Designing a nanobody against an ABM domain-containing protein

The target is an ABM domain-containing protein, or possibly one domain of it, with this sequence: MTVPVVAIFVSKPGKEETLEQLFRGVIEKTHAEEGCIIYQLNRDSENPRRFVWTEEWESRDLLQKHLQSAHIIHLFSELPKYIETSDVMVLDKLAGGQAK

The binder is a nanobody (VHH) that starts as: QVQLVESGGGMVQPGGSLRLSCAASGFKDDPYFMSWVRRAPGKGPEWVSVISSSGDVTSYADSVEGRFTISRDNAKNTLYLQMNSLKPEDTALYYCARSSRYLFFQFAYWGQGTQVTVSS

In silico complex, binder last:
């Protein structure tokens, strides 16, 4: 069963653009990882400082491998300079999915 | 229960070296990050270095890169920090810390710290 993830990061005031560029820097490498199904960076349309990752991974083991990767460890070592808050939710699917 | 005990601190002259150790016990088989964090006199905590659960991936604060090396021996449940070319600004209480599962800069467990003093 695949694993949905929501990760929410609120930037410090004035750090929105820098944080976005850091986040963009990991997308291509993450898409190349085994088990990456969805890796999408979003921004709250009413709060330019709130970034939301919507992700889907083939398994929890492959999600953990992603979190242990060089590009994610580097990103996370930089994040405290630019974020005010963070929350990562690893989810269990209940209902829904693709339309049609 | 999880327990972290640092050792290897002491007094050293500028340019000297020290090796810190952190003995860990009570860990489950979950993948986890380990970090070194330091607190200089009158300052808040400063992250120093992190190492992945397997030991294959490391990262360092700019202030210590090239001088400090983090490593771990998972068979001995021990974390190390090799500190070379020490400077007076490296004077601090050094802690080892285990991170939460998903955000390595959130620390779930801390040791009591070992003092490093660099002075002439």

Numbering runs sequentially along each chain and follows no antibody scheme. The site combines a largely helical stretch of the target, carrying polar Q64, Q68 and S77 among hydrophobic L67, I73, F76, L79 and P80, with the strand residues F9, V88 and V90. At the start, the binder's CDR1 and CDR2 loops lie along the stretch from Q64 to S77, while CDR3 covers the hydrophobic surface between helices and strands.

All structures and binding effects here are computed predictions, not experimental results. Each round alters the best design so far, called the reference, and is compared with it.

1. P31M, in CDR1, ranks about level with the starting design. Proline rests against target Q64, whereas methionine only grazes Q64 and Q68. The longer, flexible side chain seems to find nothing to settle on, and the start remains the reference.

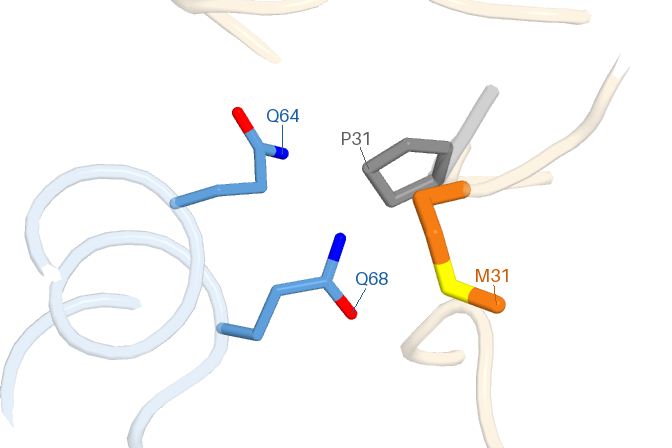
P31M beside target Q64 and Q68, with the old side chain gray, the new one orange and target residues blue. The close-ups each come from a single predicted structure, whose polar contacts are dashed; only those that persist from model to model count as bonds in the text.

2. Y32R in CDR1, with Y102L, L103Y and F105H in CDR3, leaves predicted binding about the same. R32 makes no lasting contact. L102 keeps target V88 and V90 but loses L67, and Y103 trades F9 for L79 and S86. H105 retains only P80 from its old packing but hydrogen-bonds to the F76 backbone. Gains and losses may cancel, and none of these substitutions is kept.

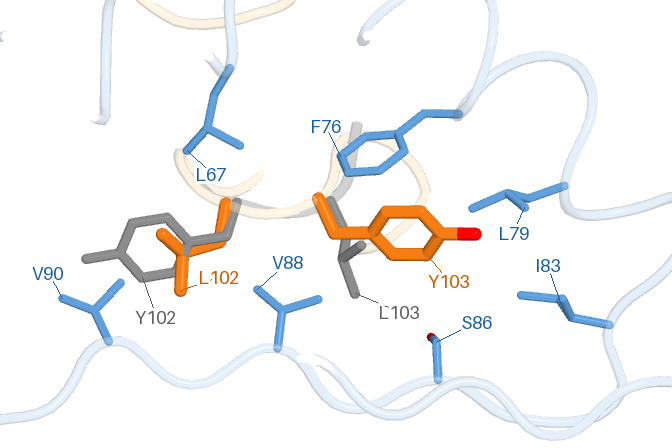
L103Y and Y102L with target L67, F76, L79, S86, V88 and V90.

3. F33S in CDR1, S53Q in CDR2, Y102S and L103W together rank far worse. In the reference, F33 lies on target Q68 and I73, and Y102 on L67, V88 and V90. The variant cannot be placed reliably, so its contacts are unknown. Shrinking two aromatic rings to serine is a plausible cause, although the other two changes may contribute. The reference stands.

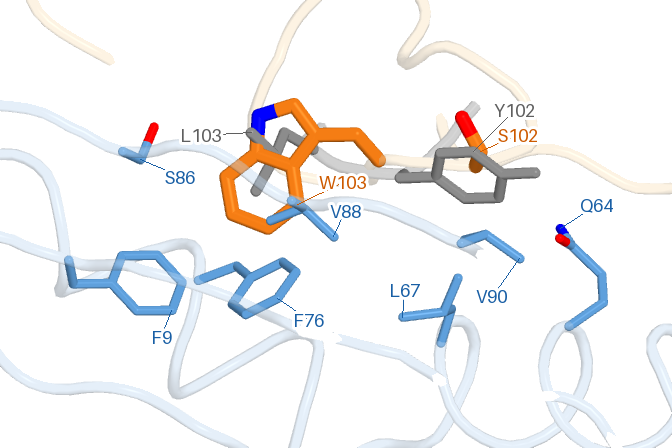
L103W and Y102S with target F9, L67, F76, V88 and V90.

4. F105L, in CDR3, is predicted to strengthen binding and gives the new reference. Phenylalanine contacts target F76, L79, P80 and I83, while leucine in this model contacts only P80, and binder Y102 also loses V88. A smaller hydrophobic side chain may fit more easily, but the contacts do not explain the gain.

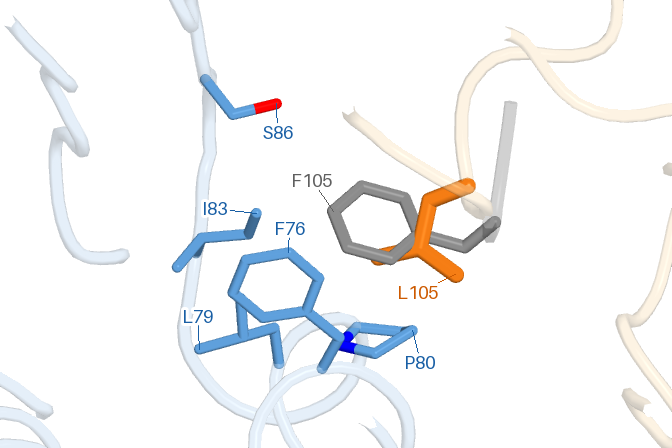
F105L with target F76, L79, P80, I83 and S86.

5. V57N in CDR2 and F104I in CDR3 leave the ranking essentially unchanged. Valine lies against target S69, A70 and I73; asparagine keeps A70 and hydrogen-bonds to the Q68 backbone. Isoleucine at 104 holds F76 but gives up I73 and S77. The new polar bond may offset the lost packing. The reference stays as it is.

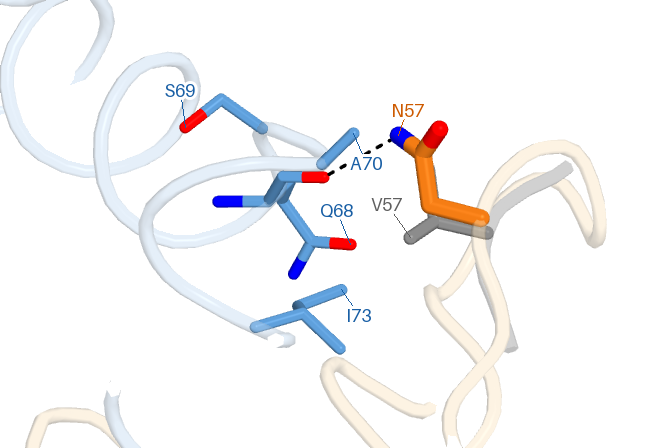
V57N with target Q68, S69, A70 and I73.

6. With F33I, V57N, L103K and F104I, spread over all three loops, the modelled interaction gets stronger. I33 keeps target Q68 and I73, N57 again bonds to the Q68 backbone, I104 meets L67 and F76, and binder V50 now reaches I73. K103 leaves F76 and forms a salt bridge with D87 while still touching V88, which suits a long hydrocarbon chain with a charged tip. Since V57N and F104I were neutral as a pair, the gain probably needs F33I, L103K or both. All four are carried forward.

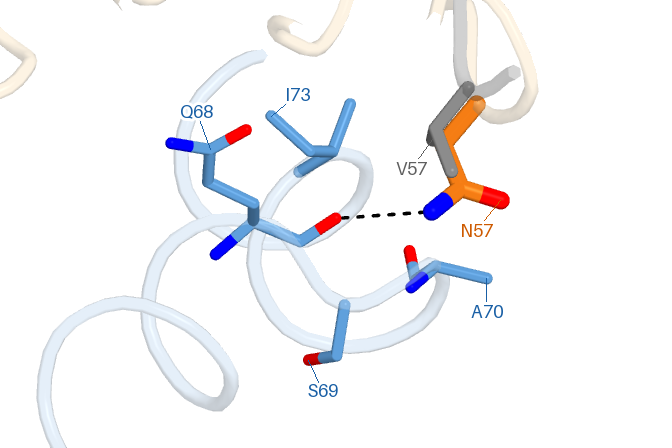
V57N beside target Q68, S69, A70 and I73.

7. S53A in CDR2 and R101P in CDR3 are expected to enhance affinity. Alanine loses the serine side chain's hydrogen bond to target Q68 but keeps the one made by its backbone. Proline gives up the backbone bond from position 101 to Q64. In its place, binder Y32 hydrogen-bonds to Q64, and both Y32 and Y102 press against it. Proline may stiffen CDR3 in a helpful shape, though neither change is tested alone. This design becomes the reference.

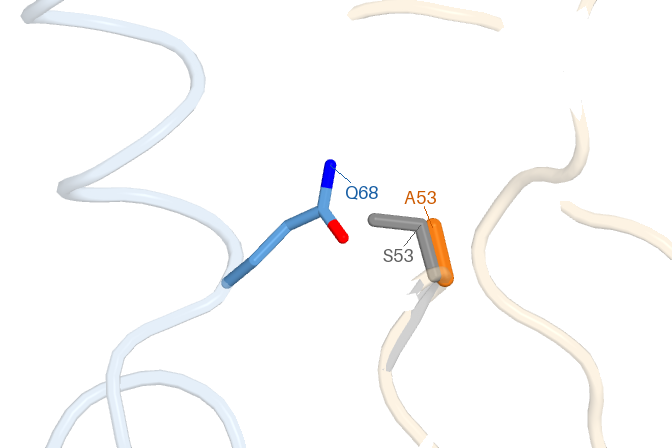
S53A beside target Q68.

8. Y32I, in CDR1, is predicted to weaken binding greatly and is dropped. Tyrosine supplies both packing and a hydrogen bond to target Q64, whereas the shorter, nonpolar isoleucine makes no stable contact. Binder K103 also loses a hydrogen bond to the V88 backbone, suggesting that the effect spreads into CDR3.

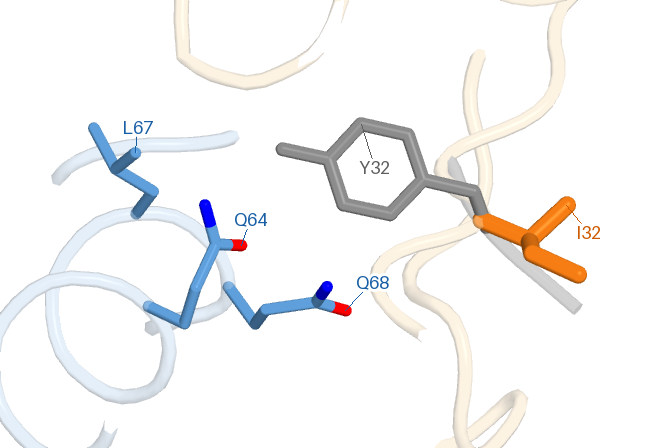
Y32I with target Q64, L67 and Q68.

9. K28T and P31D in CDR1, with A53I and D56A in CDR2, give a design that is far inferior by the score. Positions 28 and 56 have no persistent contact before or after, D31 brushes target Q64, and I53 adds packing against Q68. However, binder Y32 and Y102 both let go of Q64, which may outweigh that addition. The reference is retained.

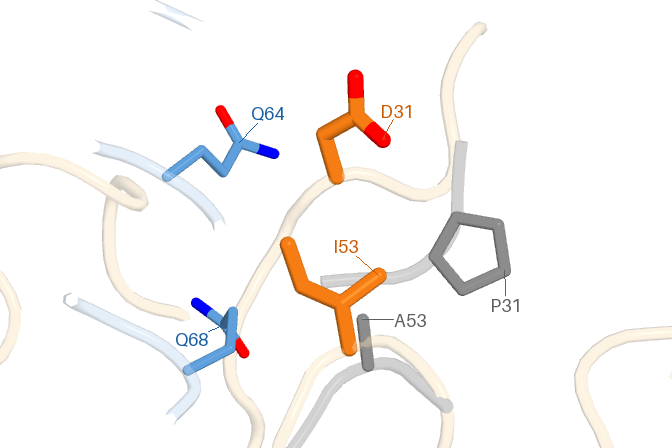
A53I and P31D with target Q64 and Q68.

10. Y32T ranks far worse and is not kept. Threonine has a hydroxyl but is apparently too short to reach target Q64. Although the binder backbone at 101 picks up Q64, Y102 loses L67 and K103 loses its bond to the V88 backbone. A hydroxyl alone evidently cannot stand in for tyrosine.

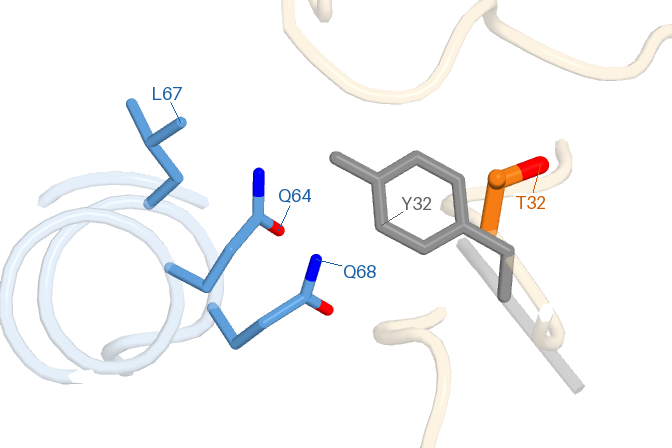
Y32T with target Q64, L67 and Q68.

11. K103R, in CDR3, makes little difference to predicted affinity. Arginine preserves the salt bridge to target D87 and the hydrogen bond to the V88 backbone, and adds packing against V88. Either long, positive side chain seems to serve, and lysine stays in the reference.

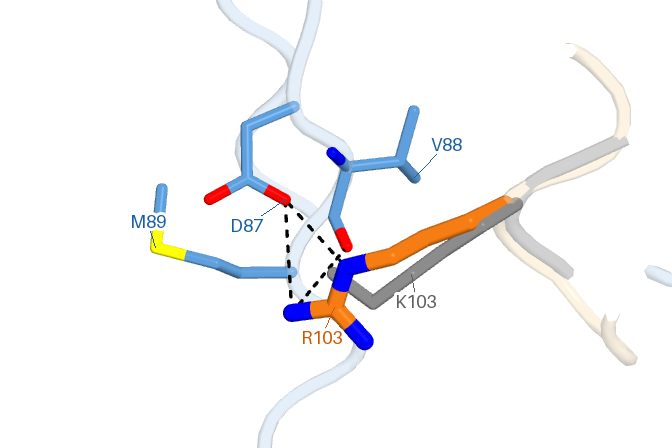
K103R with target D87, V88 and M89.

12. I33E, N57D, Y102T and I104V are expected to reduce affinity sharply, and the set is discarded. No dependable binding geometry emerges. In the reference, I33 touches target Q68 and I73, N57 bonds to the Q68 backbone, Y102 spans L63, Q64, L67 and V90, and I104 meets F76. Two new acids and two smaller side chains probably suit this uncharged surface poorly.

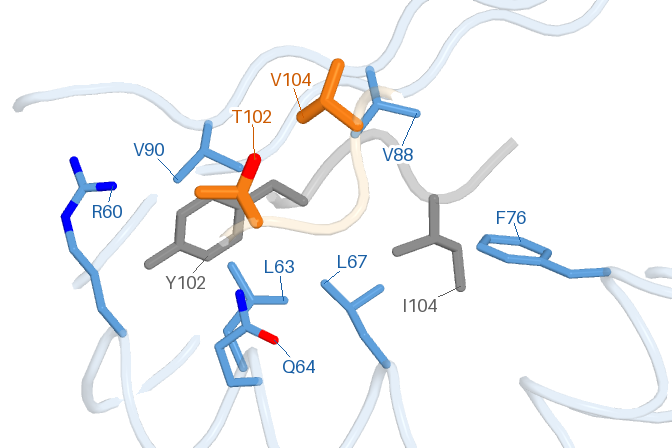
Y102T and I104V, with the variant laid onto the earlier design's pose, near target L63, Q64, L67, F76 and V90.

13. With V50Y, in CDR2, the modelled interaction gets much weaker. Valine sits against target I73, while tyrosine lies on F76 and S77 and the binder shifts. Binder Y32 loses Q64 and I33 loses Q68. The ring is probably too bulky for the original arrangement, and valine stays.

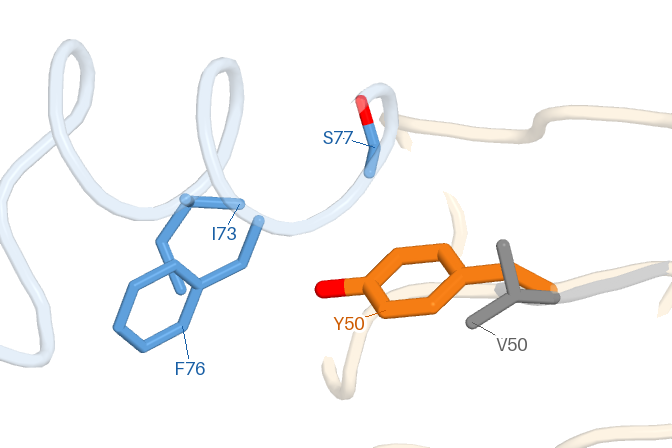
V50Y, with the old binder laid onto the new pose, near target I73, F76 and S77.

14. Y32F and I33S in CDR1, with S52G and A53V in CDR2, rank far worse and are set aside. The complex is too uncertain for new contacts to be read. Phenylalanine lacks the hydroxyl that tyrosine can offer target Q64, and serine has little surface to lay on Q68 and I73, but no single cause is isolated.

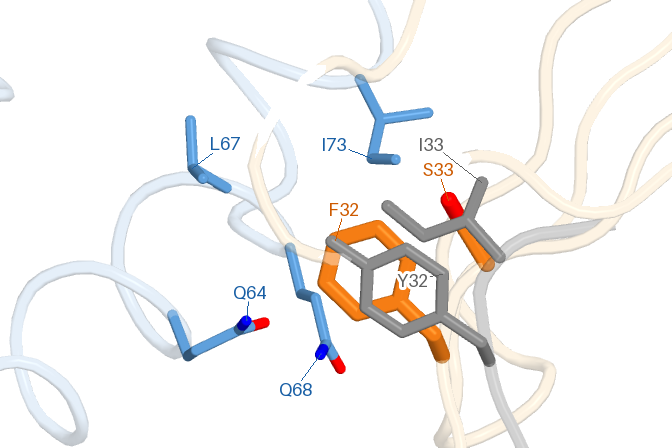
Y32F and I33S with target Q64, L67, Q68 and I73.

15. The combination of Y32Q, A53L, S59F and Y102M is far inferior by the score. It replaces both tyrosines around target Q64 and removes the hydroxyl of S59, a CDR2 residue that hydrogen-bonds to S77. Any of these losses could matter, since the model settles on no trustworthy placement. The reference is unchanged.

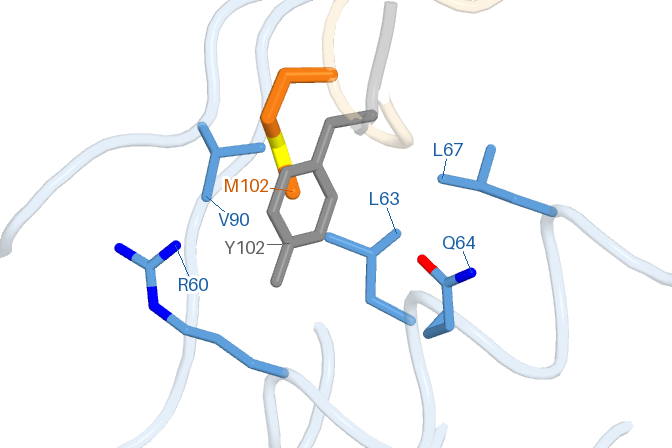
Y102M with target R60, L63, Q64, L67 and V90.

16. Y32W, with V50T, S54G and N57S in CDR2, is predicted to weaken binding considerably. Tryptophan covers target Q64 and Q68 without tyrosine's hydrogen bond, although binder Y102 gains one to Q64. T50 scarcely reaches I73, G54 loses a faint touch on Q68, and S57 keeps A70 but not the Q68 backbone bond. Several losses may add up, and the variant is dropped.

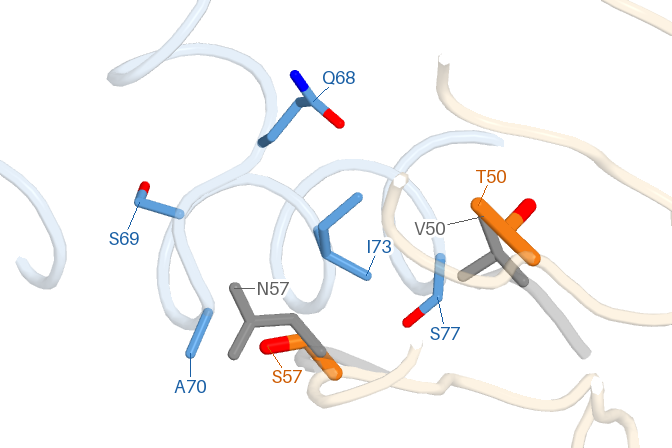
N57S and V50T with target Q68, S69, A70, I73 and S77.

17. D30S and I33F in CDR1, with Y102F and I104F in CDR3, rank far worse. Position 30 stays free of the target, F33 adds L67, and F104 keeps F76. F102 retains L63 and V90 but loses Q64 and L67, while binder Y32 parts from Q64 and V50 from I73. The restored rings at 33 and 104 may crowd their neighbors, or the hydroxyl at 102 may matter. The reference holds.

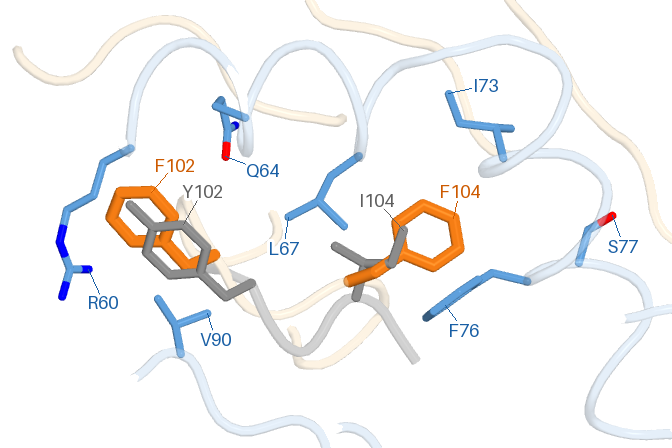
Y102F and I104F with target Q64, L67, I73, F76 and V90.

18. S52E and A53I, both in CDR2, are expected to reduce affinity greatly, and neither is kept. E52 lies against target I73 and S77, and I53 loses the backbone bond to Q68. The binder moves, taking Y32 from Q64 to L67 and I73, and I33 off Q68. Because I53 kept its backbone bond in round 9, the shift may come from the glutamate or from the pairing.

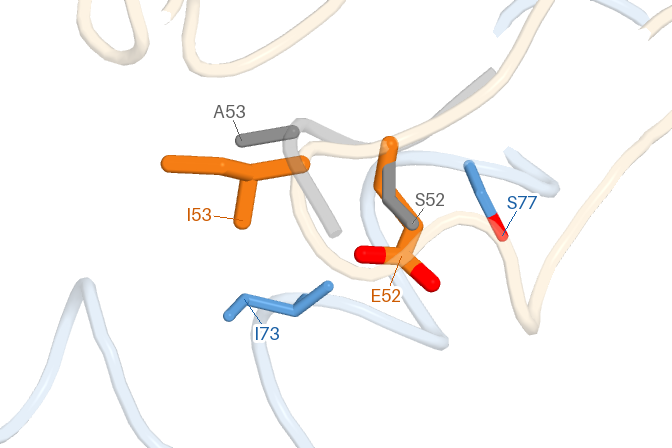
S52E and A53I, with the old binder laid onto the new pose, near target I73 and S77.

19. With S52N and S59N in CDR2, plus Y102R and L105I in CDR3, the modelled interaction gets far weaker. N52 hydrogen-bonds to the target's Q68 backbone and N59 to H74 and S77, while I105 trades P80 for I83 and S86. R102 forms a salt bridge with D87 but abandons L63, Q64, L67 and V90. Binder Y32 and I33 also lose Q64 and Q68, respectively. The new polar bonds apparently cannot repay these losses, and the reference remains.

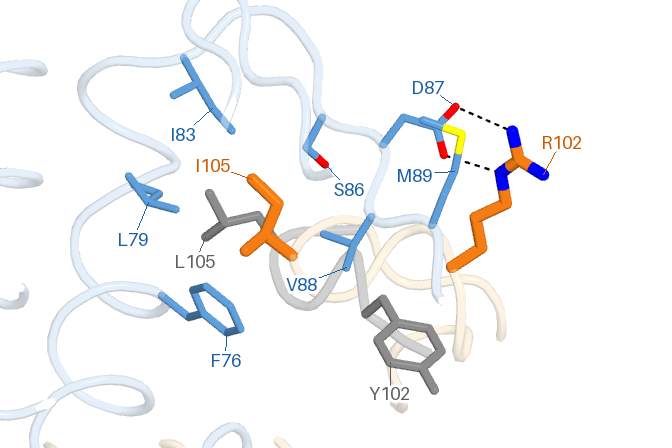
Y102R and L105I, with the old binder laid onto the new pose, near target F76, L79, I83, D87 and V88.

The best design is the one from round 7. It carries F33I, S53A, V57N, R101P, L103K, F104I and F105L, and ranks far better than the start. Its sequence is: QVQLVESGGGMVQPGGSLRLSCAASGFKDDPYIMSWVRRAPGKGPEWVSVISASGDNTSYADSVEGRFTISRDNAKNTLYLQMNSLKPEDTALYYCARSSPYKILQFAYWGQGTQVTVSS

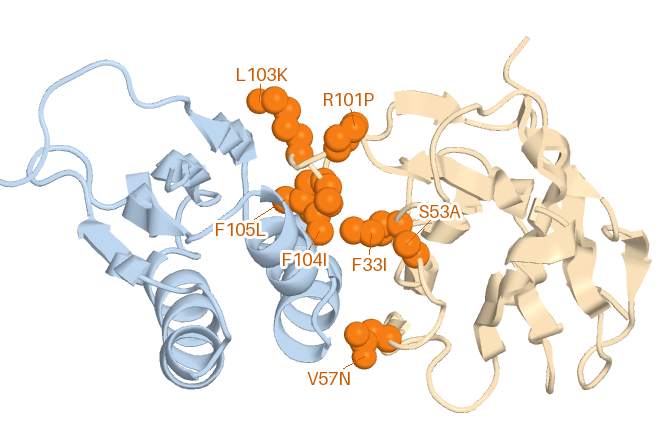
The whole final complex, with the target pale blue, the binder pale orange and side chains that differ from the start as orange spheres.

In this confidently modelled complex, the predictions favor tyrosine at binder positions 32 and 102. Y32 hydrogen-bonds to target Q64 and has the clearest support, from two single substitutions, while Y102 covers L63, Q64, L67 and V90. Position 103 suits lysine or arginine, which pairs with target D87 and bonds to the V88 backbone.

Along the helical surface, the predictions favor medium-sized aliphatic side chains: binder I33 and V50 against target I73, I104 against F76, and L105 against F76, L79 and P80. A small residue at 53 and asparagine at 57 hold target Q68 through hydrogen bonds, and S59 bonds to S77, though these preferences rest on combined substitutions. From the framework, W47 lies on target S77, and D62 pairs with K81 despite the nearby like charge of E78.

The predictions disfavor a short side chain at 32, a bulky ring at 50, and combinations that put serine or glutamate at 33 or enlarge 52 and 53 together. Extra contacts elsewhere repeatedly fail to compensate once Y32 is drawn away from target Q64.